# Side-chain changes in a minibinder against a bacterial dehydrogenase/thioesterase

The starting design was a 67-residue minibinder that sat edge to edge with a strand of its target, the bifunctional 3-hydroxyacyl-CoA dehydrogenase/thioesterase of Kiritimatiella glycovorans. All structures and binding outcomes described here were computed rather than measured.

Target sequence: MSGDRWDIPEEWAWSMEVEVRVTDLNYGGHVGNVVFLAYLQEARERFLREHGLAEADVGGGAGLIMTEAHVRYSGEVFLDDRLTVSIAVDHLRRARFDFVYRVSAAGGREVARARTVMAVFDYRARKLRPIPPELRALNTP

Starting sequence: SLEILDAELVEDTDNRKTFVVEAKDENGEYYYYIVYLLRDEDGEEEIRIVLVKEEEALELFEKVAQQ

Predicted complex (target, then binder):
Amino acid sequence: MSGDRWDIPEEWAWSMEVEVRVTDLNYGGHVGNVVFLAYLQEARERFLREHGLAEADVGGGAGLIMTEAHVRYSGEVFLDDRLTVSIAVDHLRRARFDFVYRVSAAGGREVARARTVMAVFDYRARKLRPIPPELRALNTP
Amino acid sequence: SLEILDAELVEDTDNRKTFVVEAKDENGEYYYYIVYLLRDEDGEEEIRIVLVKEEEALELFEKVAQQ
Repeated sequence: MSGDRWDIPEEWAWSMEVEVRVTDLNYGGHVGNVVFLAYLQEARERFLREHGLAEADVGGGAGLIMTEAHVRYSGEVFLDDRLTVSIAVDHLRRARFDFVYRVSAAGGREVARARTVMAVFDYRARKLRPIPPELRALNTP
Repeated sequence: SLEILDAELVEDTDNRKTFVVEAKDENGEYYYYIVYLLRDEDGEEEIRIVLVKEEEALELFEKVAQQ
């Protein structure tokens, strides 16, 4: 079911906790919408590192470029909230795939869903490359 | 990991704010994005970010600077 932007998997590949900091807050005293992008970026990097990869290096001189990001907000987050950012790989194409995310607070309350479209890019050749096998193996059925 | 170097508001309506953004990665490579901050009819908020060509982004930066 990879046709709906907001579809999420039944099981997540990986999760991390994030503690909200004062510097994450906007003028209204809650986490700013743009700050969630930083949480997603952290989740991508740490997830890849768990598998011996990095956003800058997924093998063979290639890295990942984010070509799109979509975030839908469904709840506010405040100082001292602990968040869980869950991530999975979805929608594999030849040279592109999606990361899908769920951000939840205490008690499993969903505060955001997201999807980032990633492209595998060869920095030296300056062109797209097929998704490497090691990265394809991270796909969540 | 991207460092935001510049961002300019291009459009601001009741249900949409649009920014053009210049960013740089740790390798010194430049990337340009259009960022949409959206509010739907039910008041739900979304962000949409799209990578664009440098030429397109620079035209928008210049247009805003001349206003």

On the binder's fourth strand, E45, I47, I49 and L51 formed backbone hydrogen bonds with target Y73, V71, A69 and T67, respectively. On its third, Y31 and Y33 met target I65 and M66, while E29 formed a salt bridge with target R126. Each candidate was made from, and compared with, the best design so far, called the parent sequence.

## Y33→V/E44→M/E45→I

Binder Y33 had hydrogen-bonded to the backbone of target M66, E45 had bonded to target N33, and E44 had grazed target R72. With all three made nonpolar, the candidate ranked far worse. It could not be placed reliably on the target, so lost hydrogen bonds were only a possible cause.

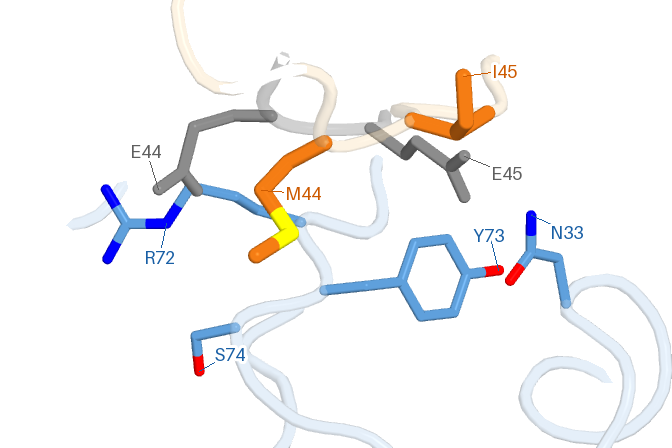
E45→I and E44→M (old side chains gray, new orange) near target N33, R72 and Y73 (blue). The close-ups each come from a single predicted structure, whose polar contacts are dashed; the text goes by what most predictions agree on, which may be fewer bonds.

## E26→A/E44→Q

Two binder glutamates, in a loop and the fourth strand, had lightly touched target A56 and R72. Replacing them was predicted to improve binding, and both changes were kept. A26 made no lasting contact, whereas Q44 settled against target R72, a plausible but unisolated source of the gain.

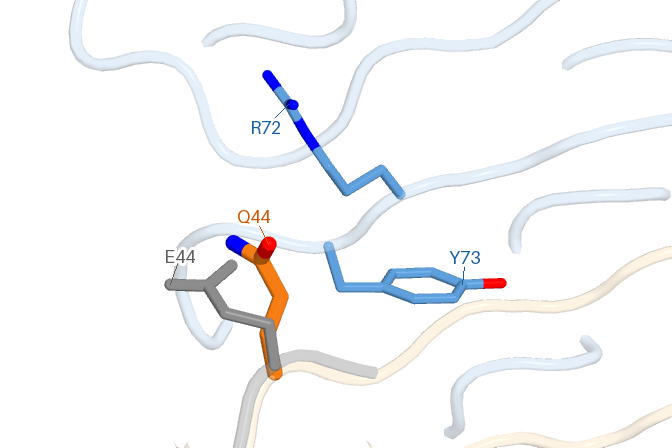
E44→Q beside target R72 and Y73.

## E46→K/V50→L

On the pairing strand, E46 had rested against target R72 and V50 had brushed target T67. Predicted binding was essentially unchanged, and the parent sequence stayed. K46 additionally reached target W6 and L50 met target E68, without evident benefit.

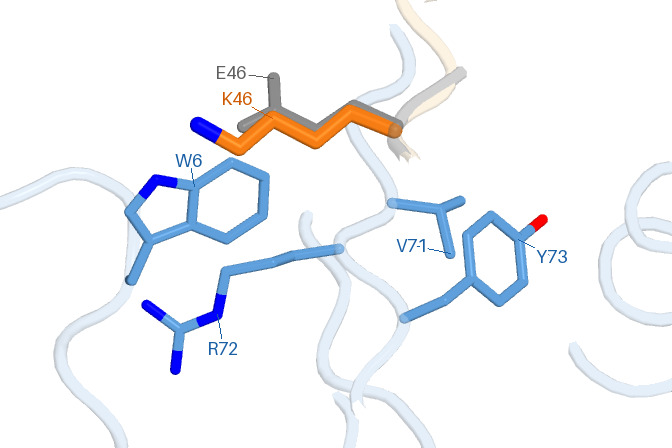
E46→K near target W6 and R72.

## N27→F/R48→V/V50→K

Binder loop residue N27 had skimmed target Y123, R48 had lain against target H70 near target R5, and V50 had grazed target T67. The candidate ranked far better and became the parent sequence. F27 lay against target Y123 and R124, while binder D25, E29 and Y31 gained contacts with target Y123, R126 and F121. V48 and K50 made only glancing contact. Aromatic packing and relief of repulsion between the arginines could each have helped.

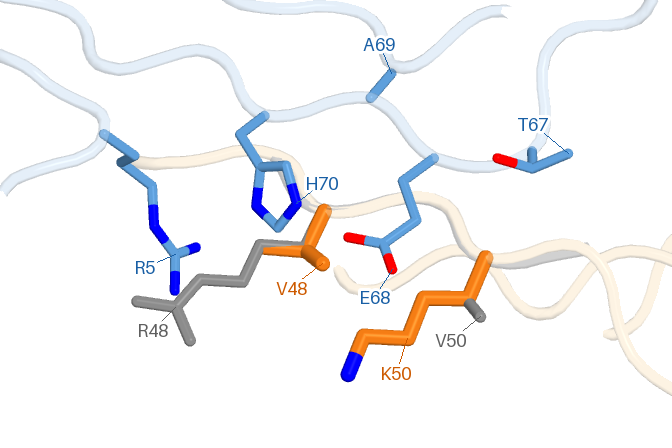
R48→V and V50→K with target R5, T67, E68 and H70.

## Y31→L/I47→M

Binder Y31 had contacted target I65, F121 and Y123 and hydrogen-bonded to target R126; I47 had touched target N33, V34 and Y73. The predicted effect was neutral, and neither change was retained. L31 only grazed target I65, while M47 reached target V34, L37, V71 and Y73, so a loss and a gain may have cancelled.

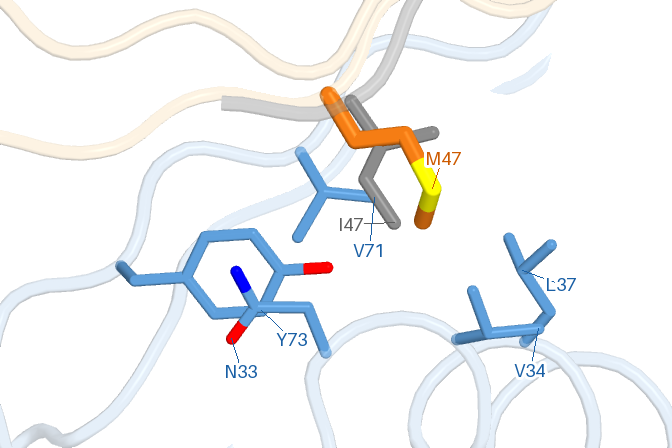
I47→M among target V34, L37, V71 and Y73.

## F27→L/E29→A/E45→L

Binder F27 had covered target Y123 and R124, E29 had paired with target R126, and E45 had hydrogen-bonded to target N33. This candidate ranked about the same and was set aside. L27 kept the loop contacts and L45 the backbone pairing, suggesting that the lost salt bridge and side-chain hydrogen bond were dispensable here.

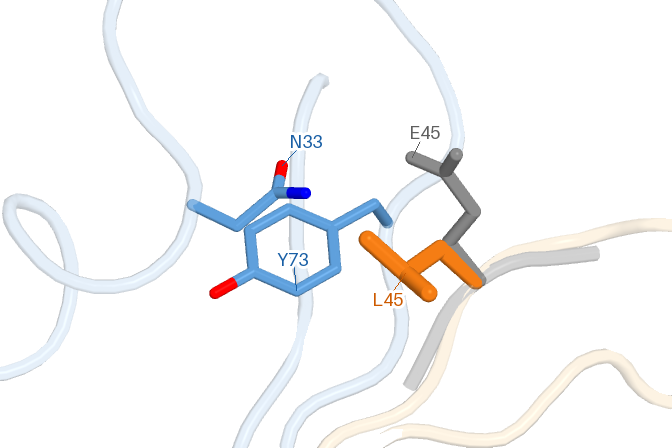
E45→L beside target N33 and Y73.

## L2→F/E29→Y/E46→L

Near the binder's amino terminus, L2 had brushed target Y123, while E29 and E46 had engaged target R126 and R72. The calculation disfavored the combination. F2 found no steady partner, Y29 touched target R126 without a salt bridge, and L46 added target W6. Binder D25 and Y31 lost contacts with target aromatic rings, perhaps explaining the decline.

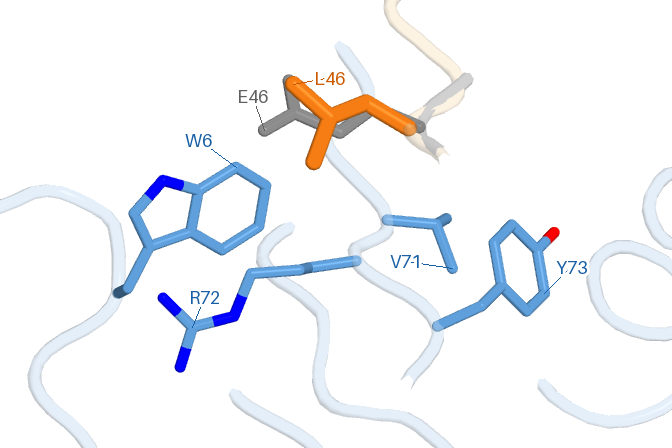
E46→L near target W6 and R72.

## F27→N/V48→R

These reversions replaced F27, which had lain against target Y123 and R124, and V48, which had skimmed target A69 and H70. Predicted binding was far weaker. N27 scarcely reached target Y123, and R48 again approached the like-charged target R5. Because binder K50 remained, the earlier gain probably depended on position 27, position 48 or both.

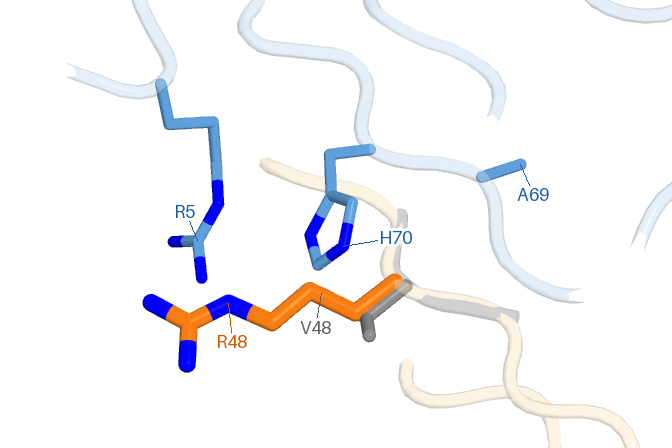
V48→R with target R5, A69 and H70.

## S1→D/Y31→F/L37→Y

Binder S1 had lacked a steady partner, Y31 had bridged target I65, F121, Y123 and R126, and binder L37 had grazed target V34. The predicted effect was negative. D1 and Y37 made only faint contact, and F31 retained just target I65. The missing hydroxyl may have positioned the ring by bonding to target R126.

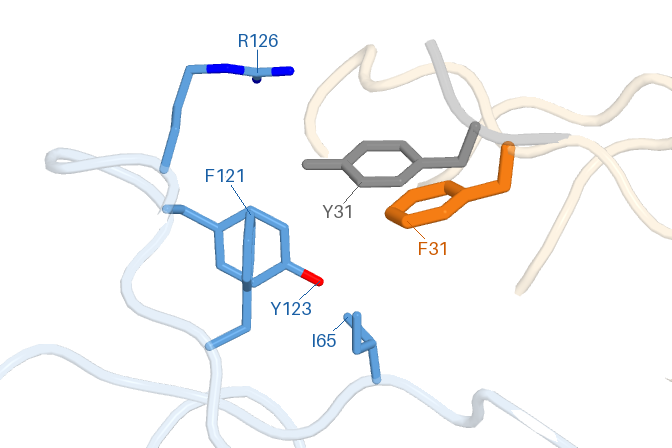
Y31→F among target I65, F121, Y123 and R126.

## Y33→E/I47→V/L51→K

Binder Y33 had held target M66, I47 had met target N33, V34 and Y73, and L51 had adjoined target T67. The candidate ranked far worse and had no dependable docked structure. Adding charges at contact positions while shrinking a central side chain may have undermined the interface.

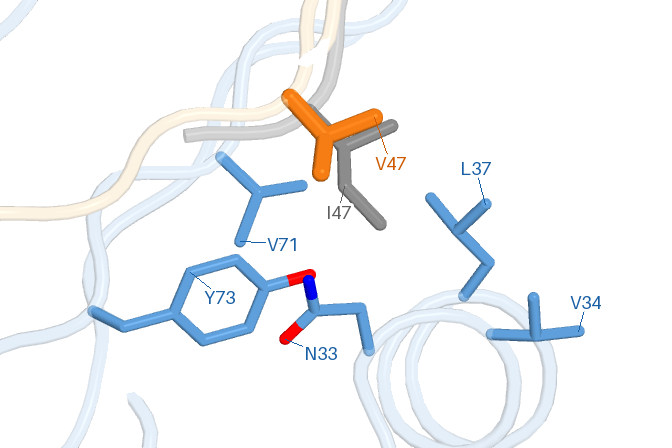
I47→V near target N33, V34 and Y73.

## I47→W/V48→H

Rings replaced binder I47, which had sat between the target's helix and strand, and V48, which had brushed target A69 and H70. The pair was strongly disfavored by the calculation. W47 added target L37 and H48 hydrogen-bonded to target H70, but binder D25, F27 and Y31 lost contacts. The added bulk may have shifted the binder.

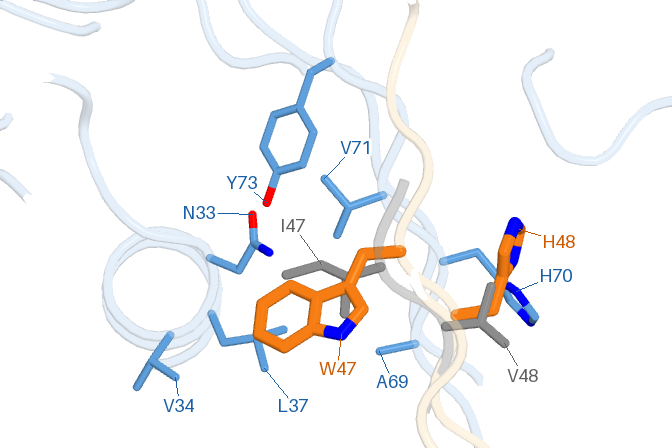
I47→W and V48→H with target V34, L37, H70 and Y73.

## S1→V/L51→Q

Binder S1 had made no stable contact, whereas L51 had paired with target T67. The changes were predicted to impair binding greatly. V1 grazed target Q41 and Q51 kept the backbone bond, yet contacts with target F121, Y123 and R124 were lost. Leucine's hydrophobicity may have supported that region, although the local contacts did not explain the drop.

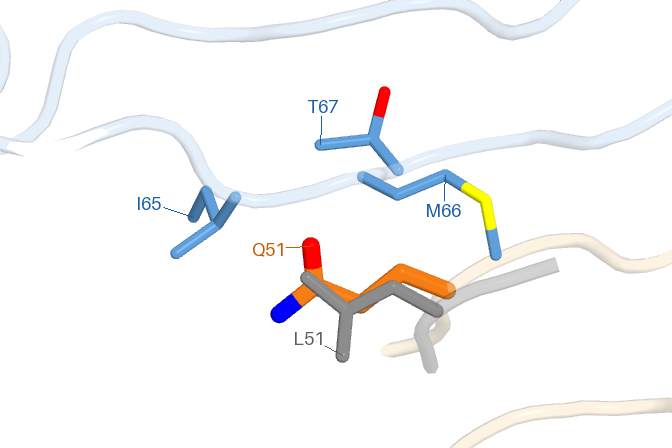
L51→Q beside target I65, M66 and T67.

## I47→M/K53→T/L58→E

Binder I47 had touched target N33, V34 and Y73, while K53 in a loop and L58 in the helix had no persistent target contact. Predicted binding was stronger, and all three changes were carried forward. M47 exchanged target N33 for target L37 and V71, suggesting that its flexible chain suited this hydrophobic patch. T53 and E58 stayed off the interface but could have contributed indirectly.

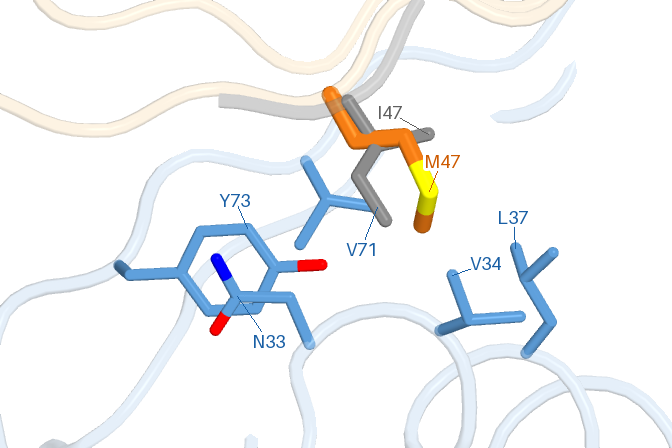
I47→M with target N33, V34, L37, V71 and Y73.

## D42→N/I49→V/V64→A

Of these binder residues, only I49 had steadily touched the target, at L37 and A69; D42 lay in a loop and V64 in the helix. The candidate ranked worse. V49 kept both partners, but contacts with target Y123, R124 and R126 were lost. The shorter side chain may have altered the binder's seating, though the cause remained unclear.

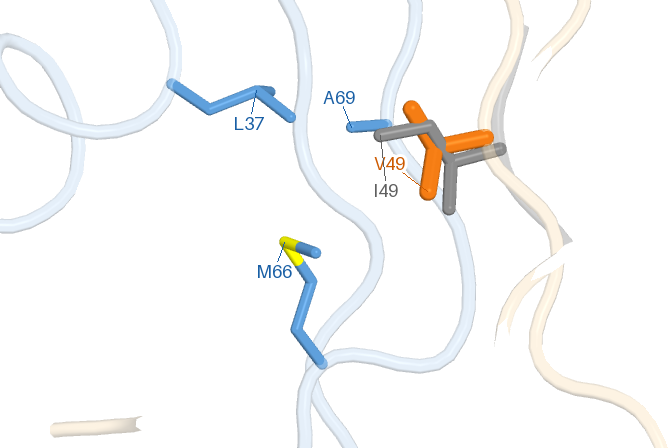
I49→V near target L37, M66 and A69.

## L2→Y/M47→I/L51→N

In the parent sequence, L2 and L51 both leaned on target I65, and M47 reached target L37 and V71. The predicted effect was strongly negative. Y2 made only light contact, I47 returned to its earlier partners, and N51 kept its backbone bond but lost target I65. This again suggested, without isolating it, a preference for a nonpolar residue at binder position 51.

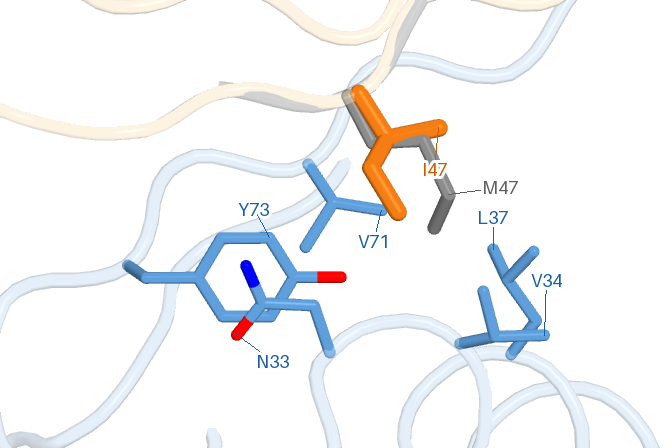
M47→I among target N33, V34, L37, V71 and Y73.

## D25→N/Y31→R/E46→F

Second-strand binder residue D25 had shared target Y123 with binder Y31, which also bonded to target R126; E46 had adjoined target R72. Predicted binding was weaker. F46 added target W6, but N25 hardly reached target Y123. R31 lost the ring's contacts and put positive charge near target R126, a likely penalty.

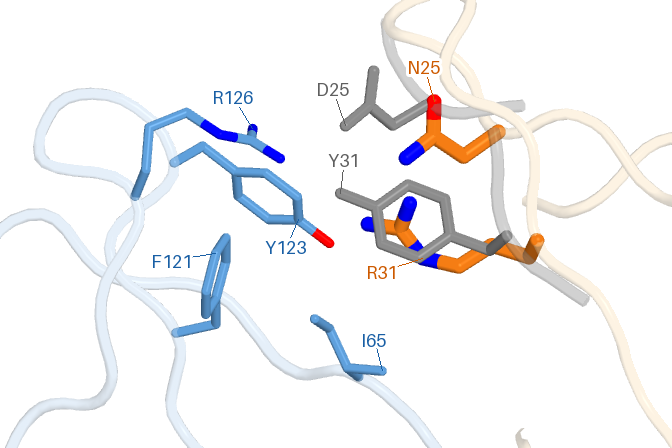
Y31→R and D25→N with target I65, F121, Y123 and R126.

## The final design and the target's preferences

The best design carried E26→A/N27→F/E44→Q/I47→M/R48→V/V50→K/K53→T/L58→E. It ranked far better than the start and had a confidently predicted interface.

Final sequence: SLEILDAELVEDTDNRKTFVVEAKDAFGEYYYYIVYLLRDEDGQEEMVIKLVTEEEAEELFEKVAQQ

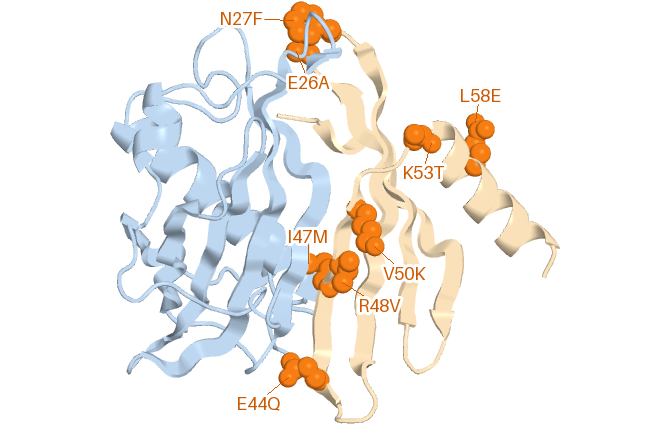
The final complex, with the target pale blue, the binder pale orange and changed side chains as orange spheres.

The predictions favored a binder strand paired with target T67 to Y73, presenting flexible, nonpolar methionine at 47, isoleucine at 49 and leucine at 51. Beside it, they favored tyrosines at binder positions 31 and 33, combining packing with hydrogen bonds to target R126 and M66. The better-ranked designs also had a hydrophobic residue at 27 against target Y123 and R124, and a small, uncharged one at 48. Binder side chains at 29, 45, 46 and 50 appeared more tolerant.

Because changes came in groups, the features to avoid remained inferences: arginine at binder positions 31 or 48, near target arginines; polar residues at 51; loss of Y33; and valine or tryptophan at 47. The calculation generally disfavored new local contacts when they came with looser packing against target F121, Y123 and R124.